User: Here is an antibody Fv designed against a four-helix bundle copper-binding protein from Bacteroidota. How does it sit?

Starting design: VH: EVQLVESGGGLVQPGGSLRLSCAASGFSISDYFIHWVRQAPGKGLEWVGWIRAGHDWTDYADSVKGRFTISADTSKNTAYLQMNSLRAEDTAVYYCARDDGALAYWGQGTLVTVSS VL: DIQMTQSPSSLSASVGDRVTITCRASQDIRYRLAWYQQKPGKAPKLLIYSADDLQSGVPSRFSGSGSGTDFTLTISSLQPEDFATYYCQQGYDTPYTFGQGTKVEIK

Target: MDYIKKCIEACYDCAAECENCATESLFEEQSKMLTKCILLTRECSVICTATARILSIGADNFQMLCKACENLCELCAEECGKHADMQHCKKCFEACRNAAESCRKIIIEDNL

Predicted complex (target, then binder):
Amino acid sequence: MDYIKKCIEACYDCAAECENCATESLFEEQSKMLTKCILLTRECSVICTATARILSIGADNFQMLCKACENLCELCAEECGKHADMQHCKKCFEACRNAAESCRKIIIEDNL
Amino acid sequence: EVQLVESGGGLVQPGGSLRLSCAASGFSISDYFIHWVRQAPGKGLEWVGWIRAGHDWTDYADSVKGRFTISADTSKNTAYLQMNSLRAEDTAVYYCARDDGALAYWGQGTLVTVSS
Amino acid sequence: DIQMTQSPSSLSASVGDRVTITCRASQDIRYRLAWYQQKPGKAPKLLIYSADDLQSGVPSRFSGSGSGTDFTLTISSLQPEDFATYYCQQGYDTPYTFGQGTKVEIK
Repeated sequence: MDYIKKCIEACYDCAAECENCATESLFEEQSKMLTKCILLTRECSVICTATARILSIGADNFQMLCKACENLCELCAEECGKHADMQHCKKCFEACRNAAESCRKIIIEDNL
Repeated sequence: EVQLVESGGGLVQPGGSLRLSCAASGFSISDYFIHWVRQAPGKGLEWVGWIRAGHDWTDYADSVKGRFTISADTSKNTAYLQMNSLRAEDTAVYYCARDDGALAYWGQGTLVTVSS
Repeated sequence: DIQMTQSPSSLSASVGDRVTITCRASQDIRYRLAWYQQKPGKAPKLLIYSADDLQSGVPSRFSGSGSGTDFTLTISSLQPEDFATYYCQQGYDTPYTFGQGTKVEIK
């Protein structure tokens, strides 16, 4: 049971860090080099917010969304990791990795 | 069976270099973060660094930054720790471990002794 | 860097005792805390991840609790094989630091 609550927290943290990362990346002098990062962080924020809300409802229909969230968080972490010399990208990387791991835990427990 | 085996430890003089290997079996290292953790004799665990194999992302503890380099060869399913400018305080058992959200799988360690 | 402080650094206990070890982080690390057991001459063994999730194959007498900065490992009824050194580790931000360890000895 605690893994659902931890996933909700990880997803909201990830959404917040992704929004901050997208915004901070726009103000970088070389923001064009961060285009993929900006797009992925905005996508990841949307899916993480939706996932946290669906899990908070406590309904049975969360499997497909958790799987999509895990996948997008992995892609976002991958892209943010390339720019981890910037603090906002490093923070986003850690948050996305944590959210992806949390979603994976839910998927594994549901399949058992 | 998931398995990690460290090798390459030995005796080296201060200022010397040594390369450790972490050979993985039962999984592909390209899918995981691989960590290096060390333990000086009679002391606690100290995180050394990690790599996201296949992407060459690395990070290091301040105590080794600039002197140690972590790399991976995904075709050999092996991670490496290149240690340069070795000091006496680098004497330790060096472990590699696979990150599954925490370090669930560890090798048995390889001893590095830095002594004049 | 995030500092991890364990308490106590050592303790003596008898088989059957309830043992509690604490770990404090220098900043909020959410639930990103793991506990390891290490016996002399062996690699560490993961017991608890995500603060309170029991690793597969670990006896149910081990439990974890806490979030934020204060975390606890509990052994509900100490067994002979539990005499070892225990470490916490934060997984929130690099460097992923360990606590200094807690040695659990037979009384």

Model: All structures and outcomes here are computed, not measured, so real binding may differ. HC and LC mark the binder's heavy and light chains, unprefixed residues are the target's, and numbering is sequential along each chain.

The Fv lies across charged helices. HC Phe33, HC Trp50 and HC Trp57 gather around Phe93, while HC Asp99 pairs with Arg97. The LC loops reach Lys6, Asp13, Lys90, Glu94 and Glu101.

User: Trial 1 makes HC Phe33→Ser, HC Gly101→Leu and LC Tyr31→His. The phenylalanine rests against Phe93 and Arg97, the glycine grazes Glu101, and the tyrosine contacts Lys6 and Glu9. How would you categorise this set?

Model: Affinity-reducing, by prediction. The leucine meets Glu101, the histidine keeps Lys6 and hydrogen-bonds to Glu9, and HC Arg52 gains a salt bridge to Glu74. The serine makes no lasting contact, a loss that may outweigh those gains.

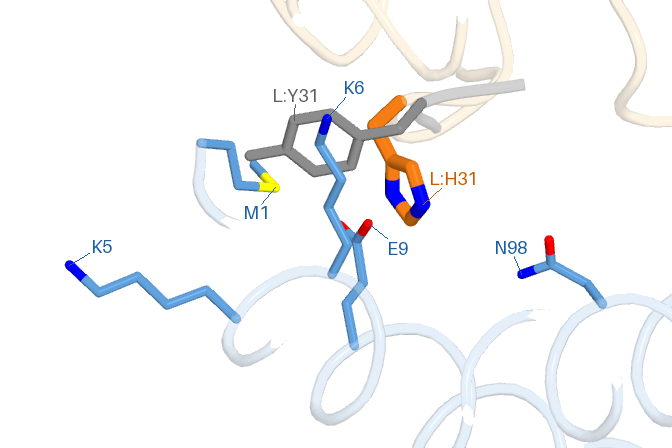
LC Tyr31→His near Lys6 and Glu9, with the old side chain gray, the new one orange and target residues blue. Each close-up shows one of several predicted models, with close polar atoms joined by dashes; some don't hold up in repeat predictions, and the text doesn't count them.

User: Trial 2 pairs HC Phe33→Leu, beside Phe93 and Arg97, with LC Arg30→Thr, replacing Asp13's salt-bridge partner. Does it bind more or less avidly than the incumbent, our best design so far?

Model: Far less avidly, the model predicts, with no reliable pose. Threonine cannot supply the charge pair, and leucine may fit less well, but their effects are not separated.

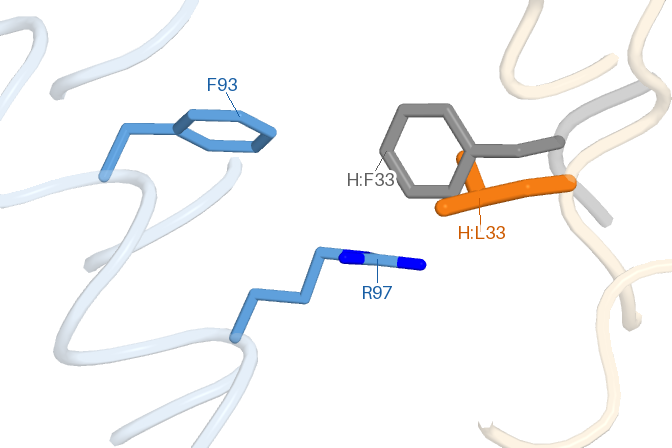
HC Phe33→Leu beside Phe93 and Arg97.

User: Trial 3 combines HC Asp99→Leu, LC Asp93→His and LC Thr94→Leu. The aspartates pair with Arg97 and Lys90 respectively, and the threonine hydrogen-bonds to Lys90. Is this a gain of affinity?

Model: No, predicted affinity falls sharply, and the binder's placement is uncertain. Removing three polar partners of basic residues plausibly costs too much.

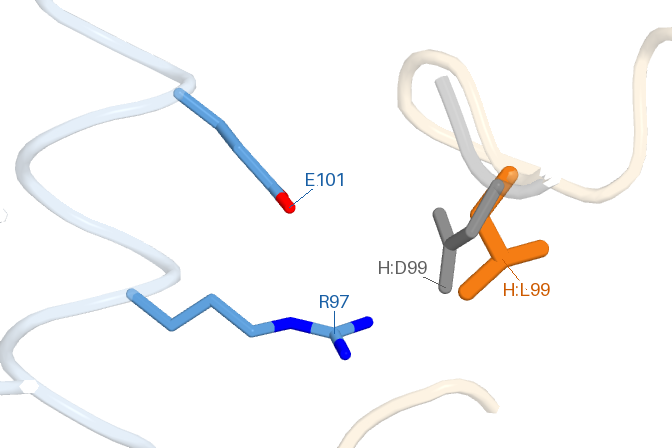
HC Asp99→Leu near Arg97 and Glu101, overlaid on the earlier pose.

User: Trial 4 brings LC Arg30→Ile and LC Ser50→Lys. The arginine pairs with Asp13, and the serine lies against Lys6 with a backbone hydrogen bond. What would you expect?

Model: Expect much weaker binding. No convincing pose emerges, but the swaps remove a salt bridge and probably put positive charge beside Lys6. Either could hurt.

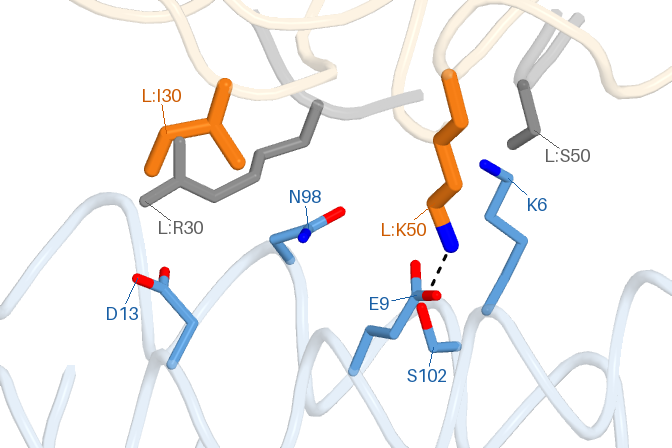
LC Ser50→Lys and LC Arg30→Ile with Lys6, Glu9 and Asp13.

User: Trial 5 is LC Tyr96→Asp alone. The tyrosine leans on Glu94 and hydrogen-bonds to it. Does the target get a stronger partner?

Model: No, a far weaker one in the prediction, without a dependable pose. Aspartate lacks the ring and the hydrogen-bond donor, and likely repels Glu94.

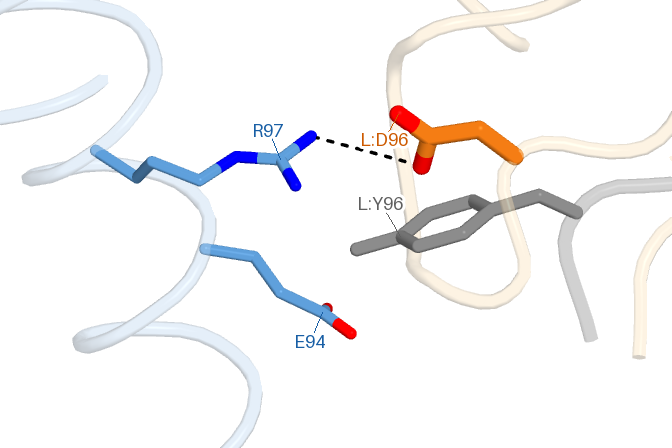
LC Tyr96→Asp beside Glu94 and Arg97.

User: Trial 6 makes HC Phe33→Met, at the contact with Phe93 and Arg97, and LC Asp93→Glu, where the aspartate pairs with Lys90 but sits near acidic Glu94. Which category applies?

Model: Affinity-enhancing, as computed, so both swaps enter the incumbent. The methionine keeps both contacts, while the glutamate pairs with Lys91 and rests against Glu94. A flexible hydrophobic chain may fit better, or the longer acid may place its charge better. Neither earns the credit alone.

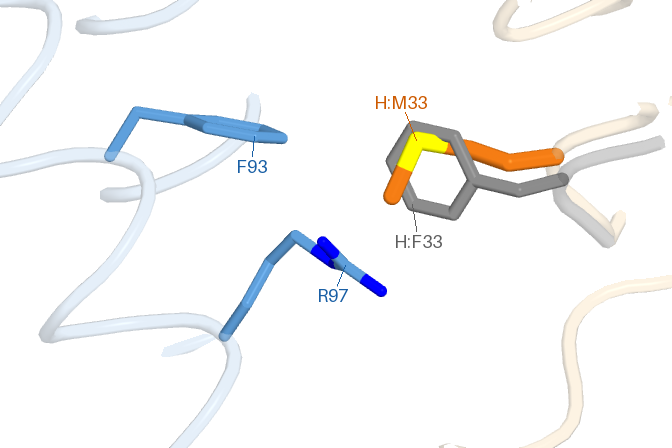
HC Phe33→Met beside Phe93 and Arg97.

User: Trial 7 tries HC Asp59→Glu, LC Arg30→Lys and LC Tyr31→Val. The aspartate pairs with Lys90 and the arginine with Asp13, while the tyrosine now contacts just Lys6. More avid or less?

Model: Less avid, by prediction. The valine retains Lys6, but the glutamate only brushes Ala84 and the lysine hardly reaches Asp13. Both salt bridges vanish despite conserved charges, suggesting that length and shape matter too.

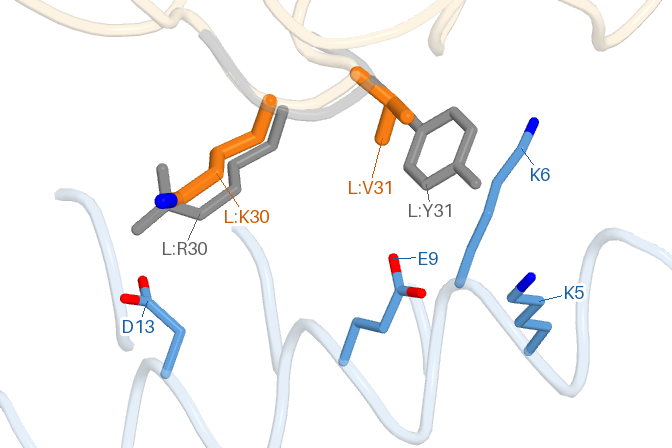
LC Tyr31→Val and LC Arg30→Lys with Lys6, Glu9 and Asp13.

User: Trial 8 changes only that Lys6 contact, with LC Tyr31→Arg. Is it a gain-of-affinity swap?

Model: No, it greatly reduces modelled affinity and leaves the pose unresolved. Repulsion between the arginine and Lys6 is a plausible cause.

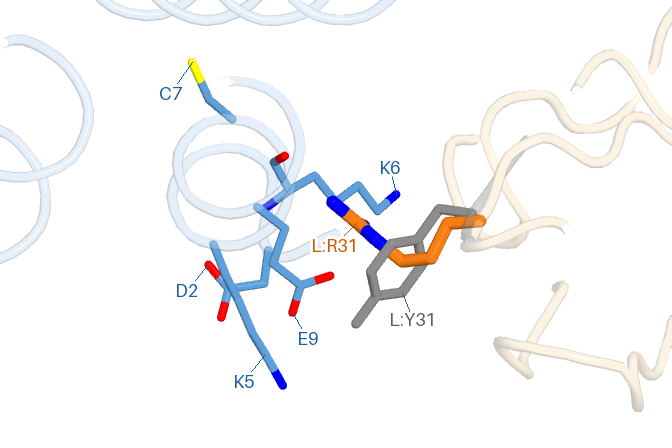
LC Tyr31→Arg near Lys5, Lys6 and Glu9, overlaid on the earlier pose.

User: Trial 9 is HC Gly101→Phe, where the glycine only skims Glu101. What should I expect?

Model: Expect stronger binding, and the swap joins the incumbent. The ring lies against Glu101, Arg104, Lys105 and Ile108, and HC Asp100 gains a salt bridge to Arg104. The phenylalanine probably fills vacant space, covering the isoleucine and the hydrocarbon stems of the charged residues. Leucine in trial 1 reaches only Glu101.

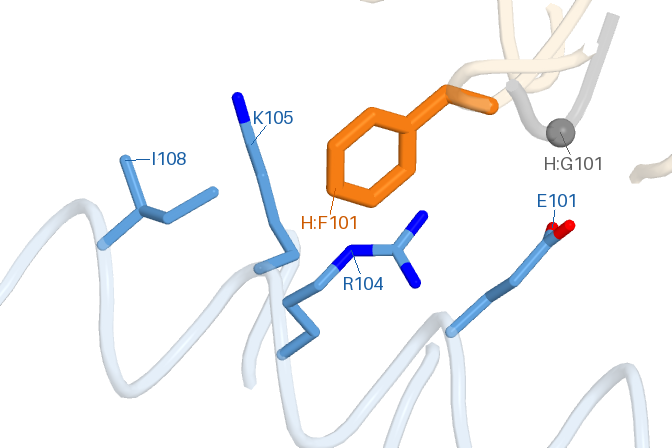
HC Gly101→Phe with Glu101, Arg104, Lys105 and Ile108.

User: Trial 10 joins HC His55→Asn with HC Asp99→Arg. The histidine touches and hydrogen-bonds to Glu78, and the aspartate pairs with Arg97 near Glu101. Does that make a stronger partner?

Model: No, a much weaker one is predicted, with no trustworthy placement. Arginine could in principle pair with Glu101, but likely repels Arg97. Losing the histidine may also contribute.

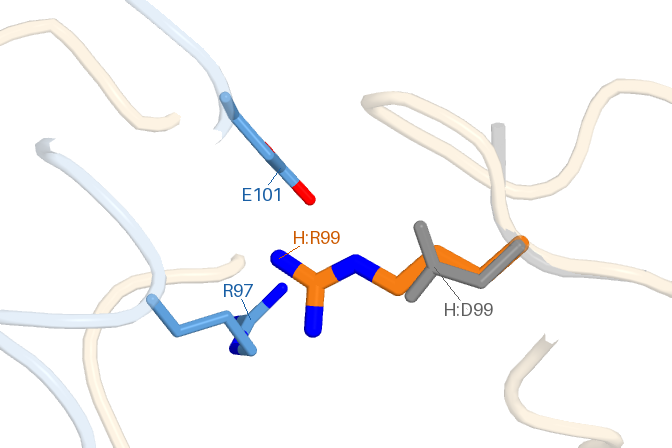
HC Asp99→Arg near Arg97 and Glu101, overlaid on the earlier pose.

User: Trial 11 is HC Ser28→Thr, at a serine with no stable target contact. How would you classify it?

Model: About affinity-neutral in the model, so the incumbent stays. The threonine also makes no lasting contact, which probably explains the result.

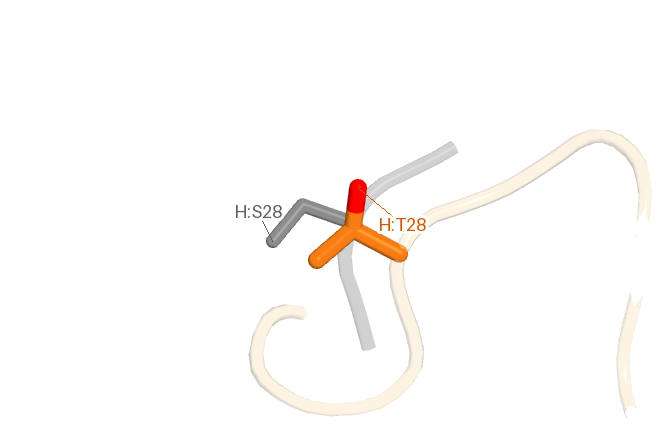
HC Ser28→Thr, with no target residue near enough to draw.

User: Trial 12 makes HC Asp100→Asn, HC Phe101→Tyr and LC Arg30→Lys. The aspartate pairs with Arg104, the ring covers the patch by Ile108, and the arginine pairs with Asp13. Does it bind more or less avidly?

Model: Far less avidly, as modelled. Both salt bridges disappear, and the tyrosine keeps only Glu101. Elsewhere, HC Met33 trades Arg97 for Phe93, HC Trp57 leaves Glu78, and LC Gly91 loses a backbone hydrogen bond to Arg97. Together, these conservative swaps seem to shift the wider interface.

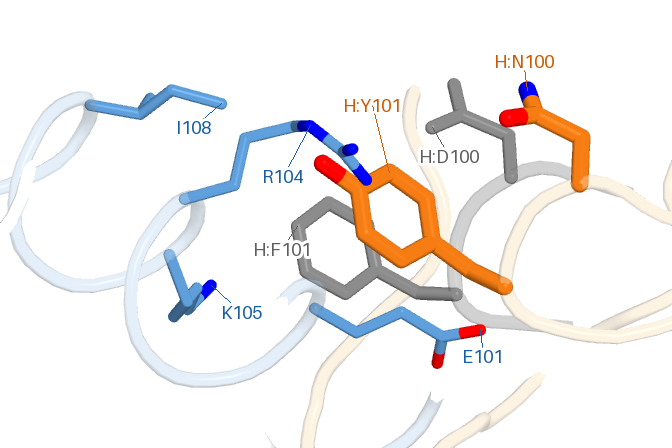
HC Phe101→Tyr and HC Asp100→Asn with Glu101, Arg104, Lys105 and Ile108.

User: Trial 13 combines HC Ser28→Thr, LC Gly91→Asn and LC Tyr92→Phe. The serine has no regular partner, the glycine makes that backbone bond to Arg97, and the tyrosine grazes Glu94. Is affinity gained?

Model: Yes, predicted affinity improves, and all three enter the incumbent. The swapped positions keep the same contacts, so these do not explain the gain, though HC Met33 regains contact with Phe93. Since the threonine alone changes little, one or both LC swaps probably contribute.

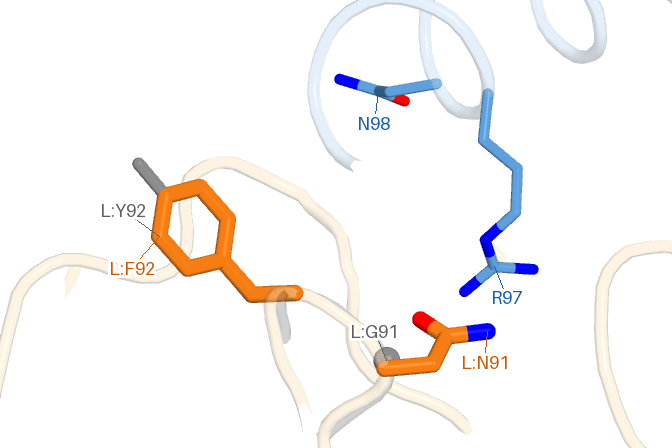
LC Gly91→Asn and LC Tyr92→Phe near Arg97 and Asn98.

User: Trial 14 tries LC Arg32→Asp and LC Thr94→Leu. The arginine, close to Arg97, pairs with Glu101 and hydrogen-bonds to Asn98. The threonine hydrogen-bonds to Lys90, with backbone bonds to Lys90 and Glu94. What is your expectation?

Model: Expect far weaker binding. The aspartate keeps the Asn98 bond but loses Glu101. The leucine touches both former partners but no longer bonds to Lys90, and LC Tyr96 lets go of Glu94. Added packing apparently cannot replace this polar network.

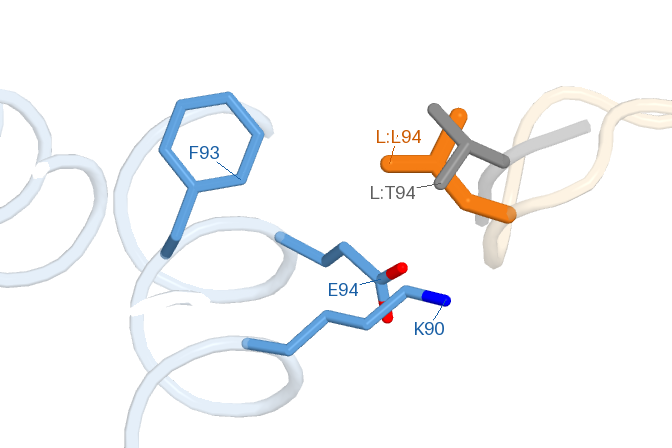
LC Thr94→Leu with Lys90, Phe93 and Glu94.

User: Trial 15 makes LC Asp52→Phe and LC Asp53→Leu. Both aspartates pair with Lys6, and the second also with Lys105. Is this a stronger partner than the incumbent?

Model: No, a far weaker one by computation, with no settled pose. Hydrophobic side chains presumably leave those lysines without countercharges.

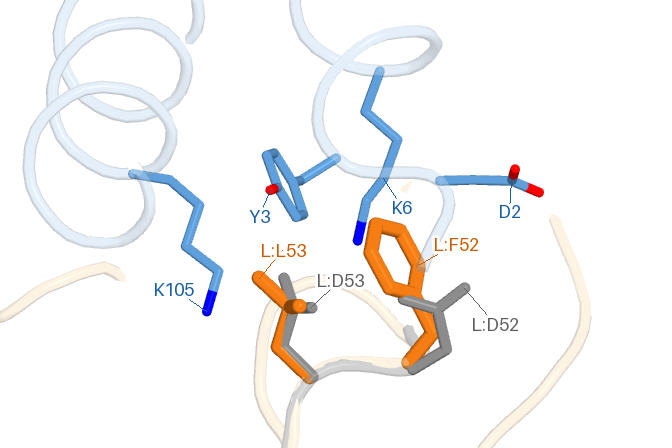
LC Asp52→Phe and LC Asp53→Leu near Asp2, Lys6 and Lys105, overlaid on the earlier pose.

User: Which design comes out best, and what does this target want?

Model: The design from trial 13, which has a confidently modelled interface and is predicted to bind far better than the start. It carries HC Ser28→Thr, HC Phe33→Met, HC Gly101→Phe, LC Gly91→Asn, LC Tyr92→Phe and LC Asp93→Glu.

Final design: VH: EVQLVESGGGLVQPGGSLRLSCAASGFTISDYMIHWVRQAPGKGLEWVGWIRAGHDWTDYADSVKGRFTISADTSKNTAYLQMNSLRAEDTAVYYCARDDFALAYWGQGTLVTVSS VL: DIQMTQSPSSLSASVGDRVTITCRASQDIRYRLAWYQQKPGKAPKLLIYSADDLQSGVPSRFSGSGSGTDFTLTISSLQPEDFATYYCQQNFETPYTFGQGTKVEIK

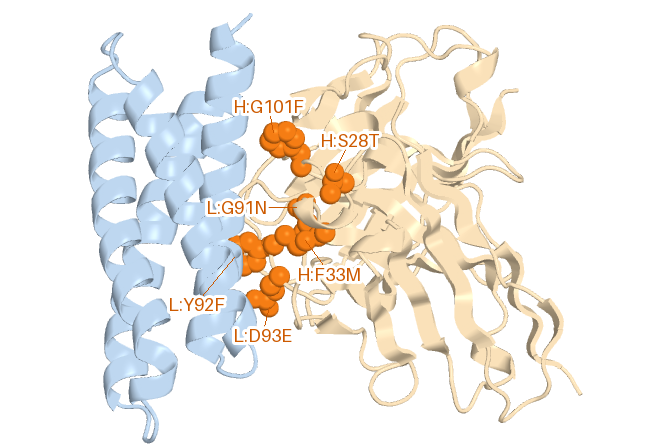
The final complex, with the target pale blue, the binder pale orange and side chains changed from the start as orange spheres.

The predictions favor hydrophobic cover at two sites: HC Met33, HC Trp50 and HC Trp57 around Phe93, and HC Phe101 beside Ile108. Around these, they favor matched charges: aspartates at HC 59, 99 and 100 and LC 52 and 53 facing basic residues, and arginines at LC 30 and 32 facing Asp13 and Glu101. LC Thr94, LC Tyr96 and HC His55 supply hydrogen bonds.

Single swaps most directly support phenylalanine at HC 101 and warn against aspartate at LC 96 or arginine at LC 31. The rest is inferred from contacts and combined swaps, which argue against replacing salt bridges with hydrophobic groups, reversing paired charges, or assuming that the same charge will make the same contact.